Client: The target is a DNA-binding protein from Nitrobacteraceae, with this sequence: MDAATTPLNALPETLAGRLTLGAIARLDPETLLHEHEAAEVLLHSKRTLERWRSLGKGPKAKKIGARRVAYTVGAVLEFAGVAA

The starting nanobody is: QVQLQESGGGLVQAGDSLRLSCTTSGSGYIILATGWFRQAPGEEREFGASIDKDGDTDYADSVKGRFTISRDNAKNTVYLQMNSLKAEDTAVYYCAAIVRSLLRGGKVLQYWGQGTQVTVSS

In silico complex, binder last:
């Protein structure tokens, strides 16, 4: 098989300026995502992530500063099941 | 390789209904979630609805009660039933899926369709 003819990781054309699982997988695992960004990557609403957090579910959240929450890239990928 | 194909878009009048389909092709994968996003001209893409492998659904507040997402596993197709359409629903609608590849060590991948135009005239 000629590896040059097989796409390594095809990203959808709709990704311009937008975070996807594939895009964040290239980031440092400690990179922080806003809750709405994590939701988008996981194909869910921000409200669902808020609900998950209140129930002790979903990707592990990290508090930053006063009352804001964030998610590391690593936490989002782990929740999505990317850990092979 | 997984490919997604949207269909069912078109021009309708406010108050009408429309059903979008997202058919997934290929083999050697498990679909973990499928969702619909939409993008109006000059706007950022926004979440619409999703359904996961267990059948649990999620909806944006702007469409909840009007849109229904469902899945037909025999046809590898996810549907978005859009009722009581408004001019504000005019957008290109994209389906996306998160899958686990059975052929690549269980790697989780995300695929997007090309989009289908929905236009709601007032």
């Amino acid at each position: 098989m000629d590896a040059a003819t097989t796409p390594l990781n095809a990203l959808p054309e709709t990704l311009a300026g937008r975070l996807t699982l594939g895009a964040i997988a290239r980031l440092d695992p400690e990179t922080l995502l806003h809750e709405h960004e994590a939701a988008e990557v996981l194909l869910h609403s921000k409200r669902t992530l808020e609900r998950w957090r209140s129930l002790g579910k979903g990707p592990k959240a990290k508090k930053i500063g006063a009352r804001r929450v964030a998610y590391t890239v690593g936490a989002v990928l782990e929740f999505a099941g990317v850990a092979a | 390789q997984v490919q997604l194909q949207e269909s069912g878009g078109g021009l309708v009048q406010a108050g009408d209904s429309l059903r979008l389909s997202c058919t997934t092709s290929g083999s050697g994968y498990i679909i973990l979630a499928t969702g619909w996003f939409r993008q109006a001209p000059g706007e950022e893409r926004e979440f619409g609805a999703s359904i996961d492998k267990d059948g649990d659904t999620d909806y944006a507040d702007s469409v909840k009660g009007r849109f229904t997402i469902s899945r037909d596993n025999a046809k590898n197709t996810v549907y978005l039933q859009m009722n009581s359409l408004k001019a504000e629903d005019t957008a290109v609608y994209y389906c996306a899926a998160i899958v686990r590849s059975l052929l690549r060590g269980g790697k989780v991948l995300q695929y997007w369709g090309q989009g289908t135009q929905v236009t709601v005239s007032s």

Consultant: Every structure and binding outcome here is predicted by computation, and none is measured.

Client: The first trial is G35W+G105K, numbering straight along each chain. Gly35 in CDR1 grazes the target's Leu43, while Gly105 in CDR3 has no lasting contact. What happens?

Consultant: The pair is predicted to weaken binding greatly, and the variant has no reliable placement on the target. Tryptophan may be too bulky beside Leu43, though either change could be responsible. The starting nanobody remains the working design.

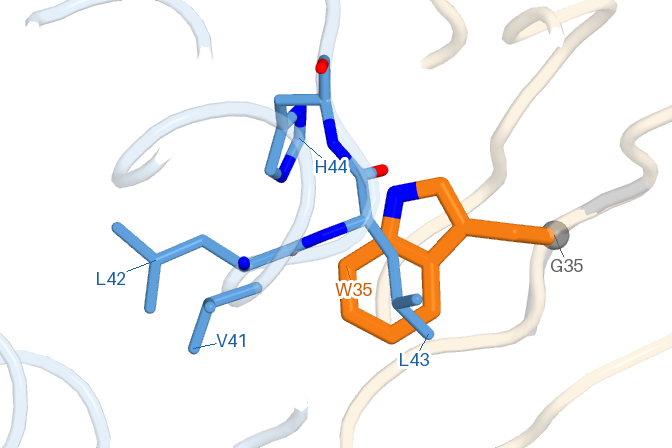
G35W, laid onto the earlier design's pose near target Val41 to His44, with the old side chain gray, the new one orange and target residues blue. The close-ups each come from a single predicted structure, whose polar contacts are dashed; the discussion ignores those that don't recur across predictions.

Client: What about G105Y+L109K? Neither CDR3 residue holds steadily to the target.

Consultant: Binding is predicted to weaken, again without a dependable pose, so both are dropped. No direct contact explains it. Both variants that replace Gly105 fare poorly, so the loop may need its flexibility, but neither isolates that change.

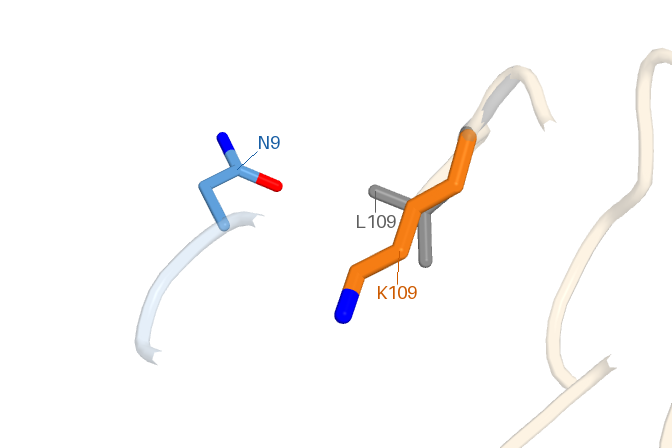
L109K, laid onto the earlier design's pose, with target Asn9.

Client: Next is L32K+D56E. Leu32 in CDR1 just brushes the target's Ala80, and Asp56 in CDR2 has no regular partner.

Consultant: This is predicted to strengthen binding and becomes the working design. Lys32 hydrogen-bonds to the backbone of Ala80, while Glu56 stays free. The pose shifts, bringing the binder's Phe37 against the target's Glu40. Lysine's long, polar-tipped side chain plausibly suits an exposed backbone better than leucine does, although the credit belongs to the pair.

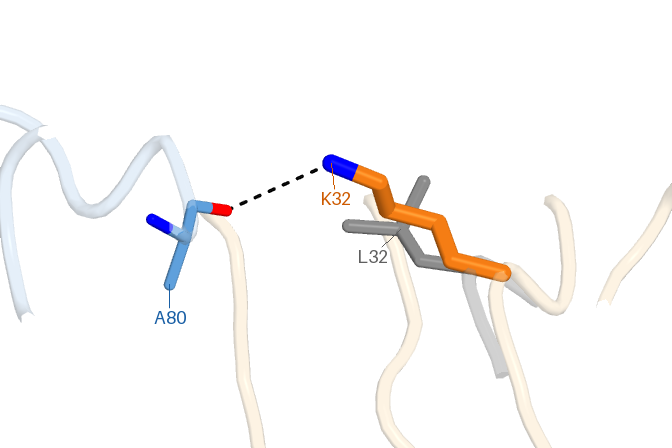
L32K with target Ala80.

Client: And A33V? Ala33, in CDR1, only just reaches the target's Leu43.

Consultant: Valine is predicted to strengthen binding, so it is carried forward. With a shift in pose, Val33 rests against Leu43. Its extra methyl groups probably fill a small gap and bury more of that hydrophobic side chain.

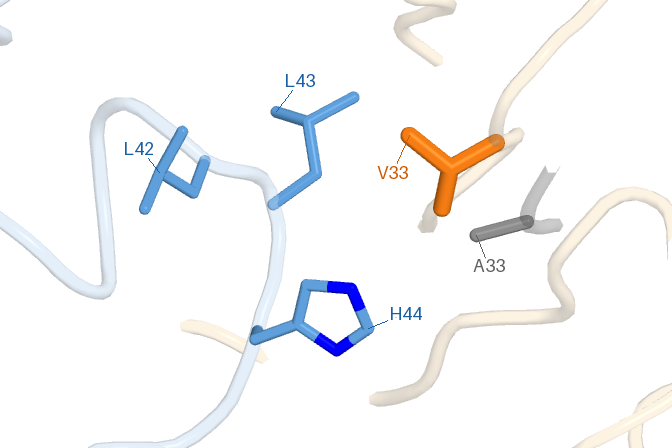
A33V with target Leu42, Leu43 and His44.

Client: How does Y29W+L103T fare? Tyr29 in CDR1 and Leu103 in CDR3 both lack stable target contacts.

Consultant: Predicted binding is about the same, and the working design stands. Trp29 and Thr103 also stay clear of the target, which may be why they are tolerated.

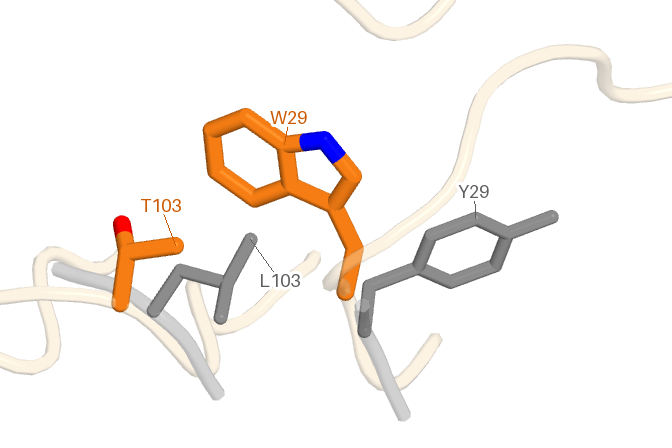
Y29W+L103T, with no target residue close enough to draw.

Client: Then comes D58H+R100S. Asp58 in CDR2 lies against the target's Ser45 and hydrogen-bonds to its backbone, its side chain and Thr48. Arg100 in CDR3 skims the target's Gly81.

Consultant: Together they are predicted to weaken binding sharply, and neither is kept. His58 touches His44 and Thr48 and still bonds to Thr48, but the bonds to Ser45 vanish. Ser100 makes no steady contact. A compact carboxylate seems better at accepting bonds from clustered hydroxyl and backbone groups, though losing Arg100 may also matter.

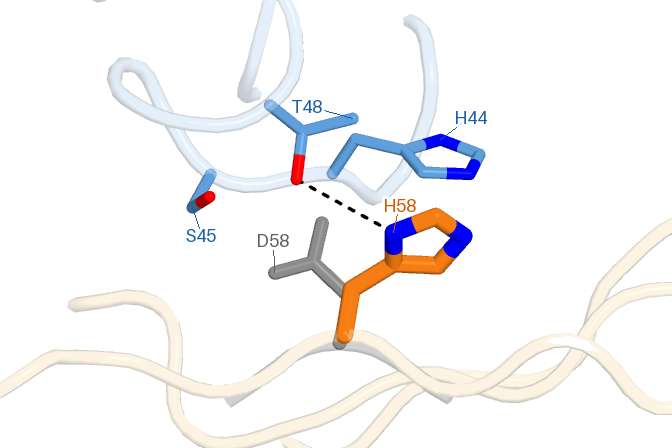
D58H with target His44, Ser45 and Thr48.

Client: S50V+D58G alters Asp58 again, along with Ser50 in CDR2, which hydrogen-bonds to the backbone of the target's Leu43.

Consultant: The prediction is much weaker binding, with no trustworthy pose, and the pair is set aside. Valine has no hydroxyl and glycine has no side chain, so the variant probably loses its polar hold on Leu43, Ser45 and Thr48 at once.

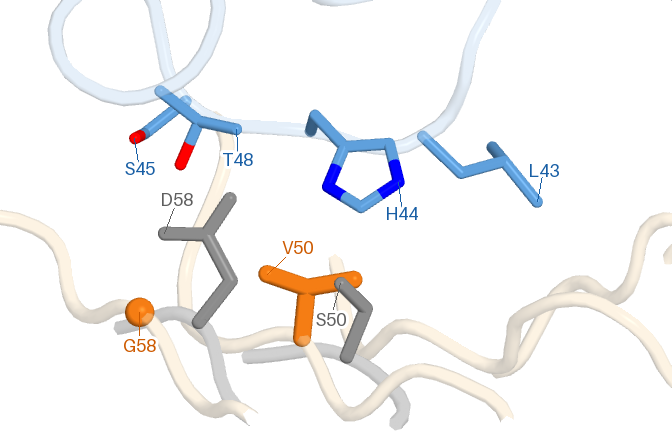
S50V+D58G with target Leu43, His44, Ser45 and Thr48.

Client: What of K32T+S50Q? Lys32 bonds to the target's backbone at Ala80, and Ser50 does so at Leu43.

Consultant: These are predicted to weaken binding severely, leaving the placement uncertain, so both are discarded. The replacements are polar, but length likely matters too: threonine may fall short of Ala80, and glutamine may be too long for serine's space.

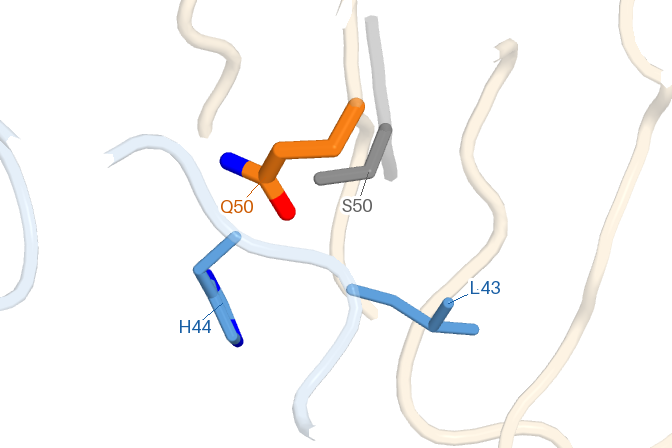
S50Q with target Leu43 and His44.

Client: The next trial is S50D+Y59F. Besides Ser50 with its bond to Leu43, it changes Tyr59 in CDR2, which lightly touches the target's Ser45.

Consultant: A large weakening of binding is predicted, and no clear pose emerges. The working design stays. Aspartate normally cannot donate a hydrogen bond as serine can, and its charge may be costly beside a leucine. The share due to Phe59 is unknown.

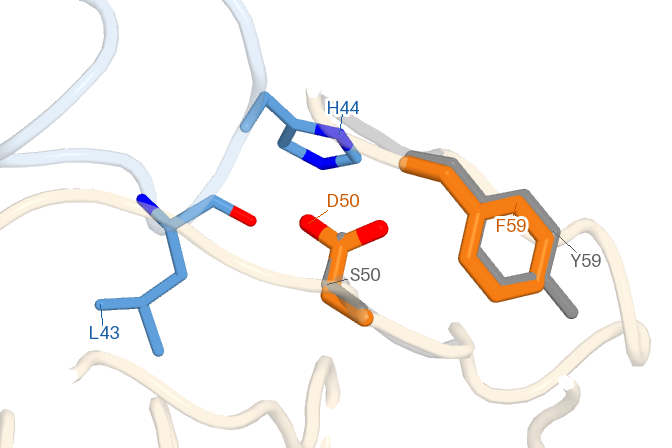
S50D+Y59F, laid onto the earlier design's pose, with target Leu43 and His44.

Client: How about K32I+I98W? Lys32 has its bond to Ala80, and Ile98 in CDR3 nestles among the target's Leu21, Leu42 and Leu43.

Consultant: This combination is predicted to weaken binding greatly and is not kept. It has no convincing pose. Isoleucine's side chain cannot hydrogen-bond, and tryptophan may overfill the space among the leucines; either could be enough.

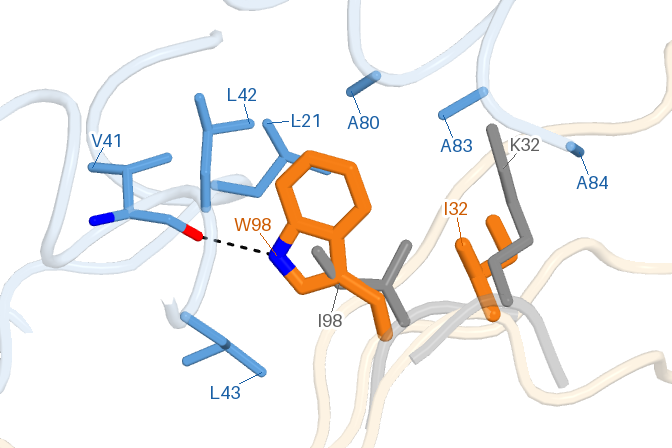
K32I+I98W with target residues including Leu21, Leu42, Leu43 and Ala80.

Client: And Y59H alone, replacing the tyrosine at the edge of the target's Ser45?

Consultant: It is predicted to leave binding essentially unchanged, so Tyr59 stays. His59 makes the same glancing contact, suggesting that little depends on which of these rings sits there.

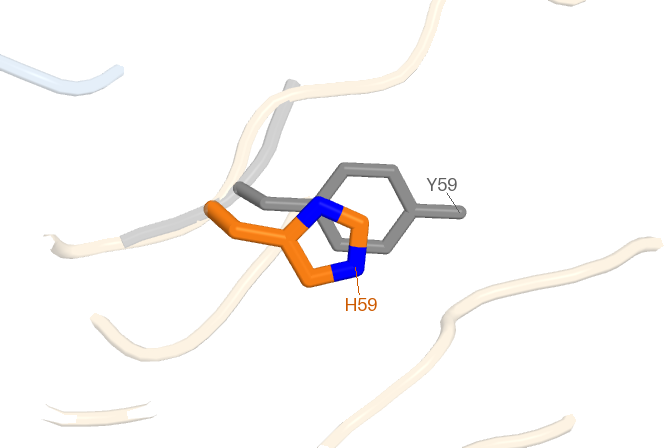
Y59H, with no target residue near enough to show.

Client: Now V108H. Val108 in CDR3 lies against the target's Ala80, Gly81 and Val82.

Consultant: Histidine is predicted to weaken binding substantially, and valine is retained. His108 keeps those contacts and even adds hydrogen bonds to the backbone of Ala80 and Gly81. However, the pose shifts, Lys32 loses its bond to Ala80, and the binder's Gln110 loses its bond to the backbone of the target's Leu21. The new bonds apparently cost more elsewhere than they bring.

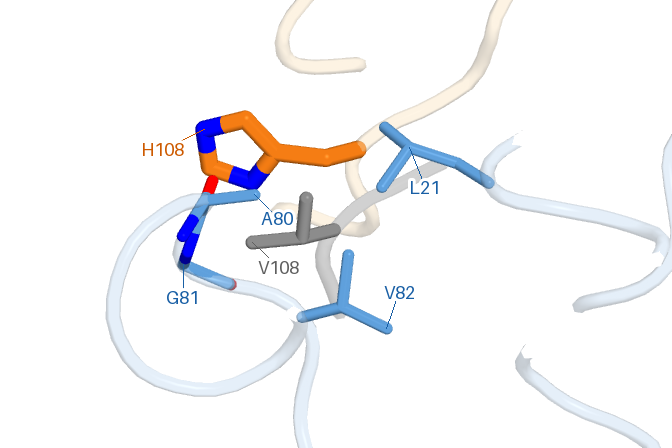
V108H with target Leu21, Ala80, Gly81 and Val82.

Client: What does I98Y do to the position among the target's Leu21, Leu42 and Leu43?

Consultant: Binding is predicted to weaken markedly, so Ile98 stays. Tyr98 still meets the leucines and reaches Ala80 too, but the binder's Val108 loses touch with Ala80, and Gln110 loses its bond to Leu21. The larger ring probably crowds out its neighbours.

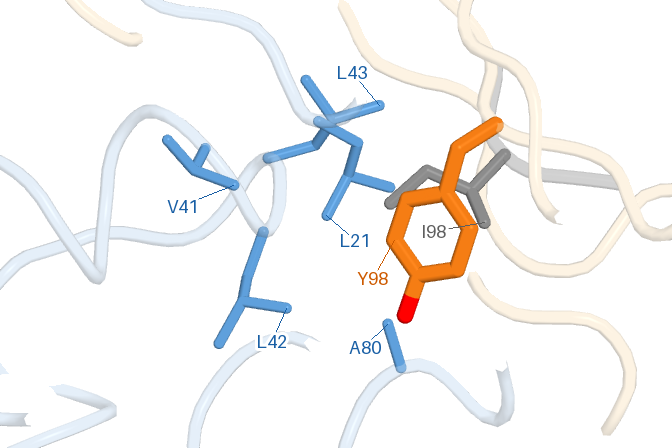
I98Y with target Leu21, Val41, Leu42, Leu43 and Ala80.

Client: Then V33N+I98F. Val33 rests on the target's Leu43, and Ile98 sits in the same leucine patch.

Consultant: The pair is predicted to weaken binding heavily, with no reliable pose, and is dropped. Asparagine brings a polar group to a greasy contact. Phenylalanine, like tyrosine and tryptophan, may be too broad for isoleucine's place, though only tyrosine is tried alone.

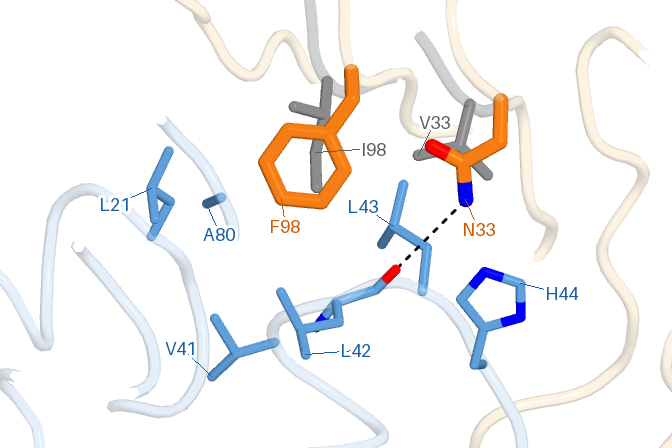
V33N+I98F with target residues including Leu21, Leu42, Leu43 and His44.

Client: What about I30R? Ile30 in CDR1 has no lasting contact with the target.

Consultant: Little difference in binding is predicted, and the working design stands. Arg30 finds no steady partner either.

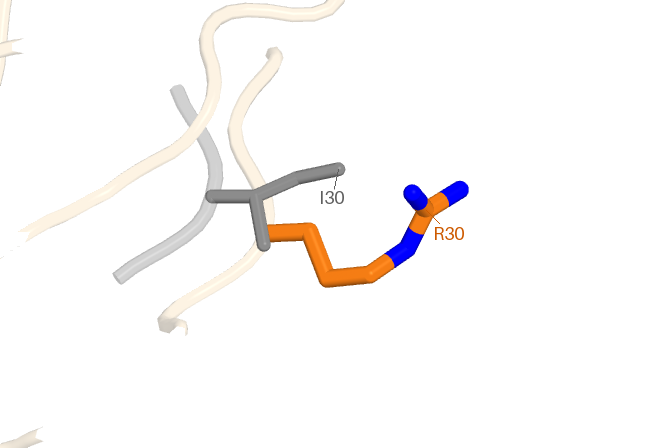
I30R, with no target residue close enough to draw.

Client: And I30R+L103T, changing that isoleucine together with the similarly unengaged Leu103 in CDR3?

Consultant: This pair is predicted to strengthen binding and joins the working design. Neither Arg30 nor Thr103 holds the target, so contacts do not explain the gain. Swapping hydrophobic loop residues for polar ones might act indirectly, but I30R alone and L103T alongside Y29W are both about neutral.

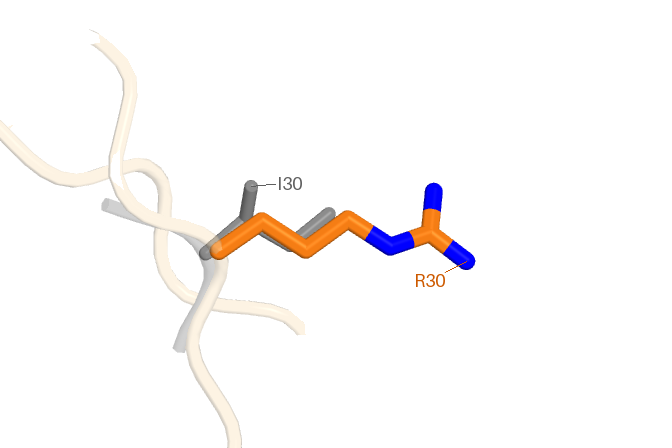
I30R from this pair, with no target residue within drawing range.

Client: Next, S50P by itself replaces the serine that bonds to the backbone of the target's Leu43.

Consultant: Proline is predicted to weaken binding greatly, so Ser50 is kept. Pro50 touches His44 but loses the Leu43 bond, and the binder's Asp58 no longer lies against Ser45 or bonds to its backbone. New contacts from the binder's framework, Arg45 with Glu40 and Trp112 with Leu15 and Leu43, do not compensate. Since every Ser50 variant fares badly, a small hydroxyl side chain seems important, although proline may also distort the strand.

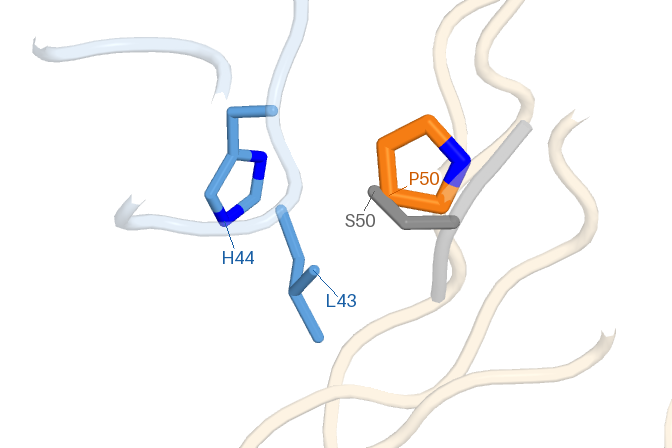
S50P with target Leu43 and His44.

Client: What happens with K53S+T103I? Neither Lys53 in CDR2 nor Thr103 in CDR3 keeps contact with the target.

Consultant: They are predicted to weaken binding and are not adopted. Ser53 and Ile103 also stay off the target, so the contacts offer no explanation.

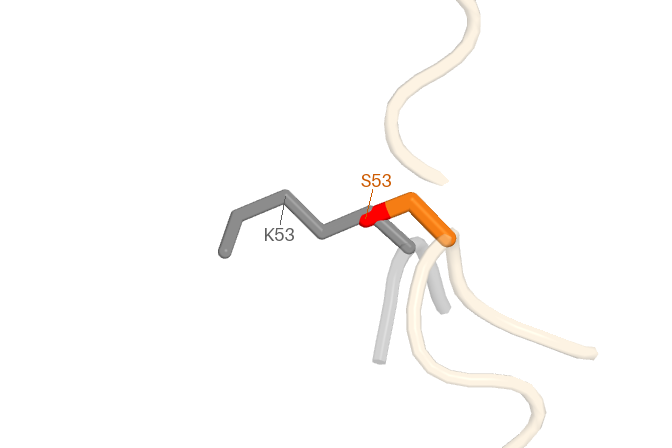
K53S, with no target residue near enough to show.

Client: Which design comes out best overall?

Consultant: The one carrying I30R+L32K+A33V+D56E+L103T. It is predicted to bind far more strongly than the start, with moderate confidence in the modelled interface. Its sequence is: QVQLQESGGGLVQAGDSLRLSCTTSGSGYRIKVTGWFRQAPGEEREFGASIDKDGETDYADSVKGRFTISRDNAKNTVYLQMNSLKAEDTAVYYCAAIVRSLTRGGKVLQYWGQGTQVTVSS

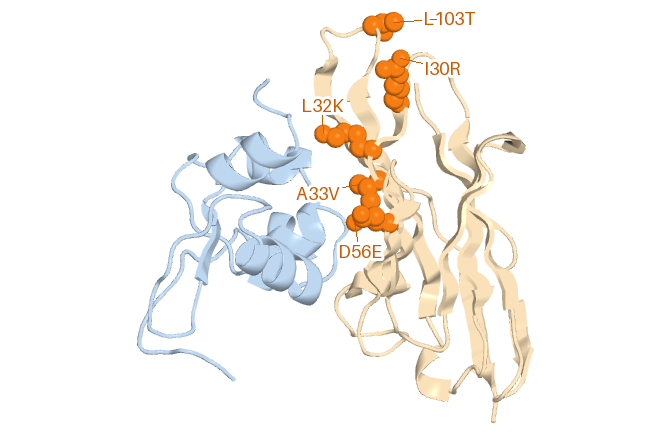
The final complex, with the target pale blue, the binder pale orange and the side chains that differ from the start as orange spheres.

Client: So what does this target want from a binder?

Consultant: The predictions favor a close hydrophobic fit around the target's Leu43. The binder's Val33, Phe37, Phe47, Ala96 and Ile98 supply it, with Ile98 also reaching Leu21 and Leu42. Valine suits position 33 better than alanine, while positions 98 and 108 do best with their branched aliphatic side chains, Val108 lying against the target's Gly81 and Val82.

Around that core, they favor polar groups that meet the target's backbone: a small hydroxyl at binder position 50 for Leu43, a carboxylate at 58 for Ser45 and Thr48, and probably a long lysine at 32 for Ala80. The binder's Gln110 bonds to the backbone of Leu21 and Val41, and its Asp61 forms a salt bridge with Arg47, though neither is varied.

They disfavor rings at 98 and 108, and replacing Ser50 or Asp58. With less certainty, they also argue against bulk at 35 and losing Gly105. An added contact is a poor trade when it displaces the hydrogen bonds around it.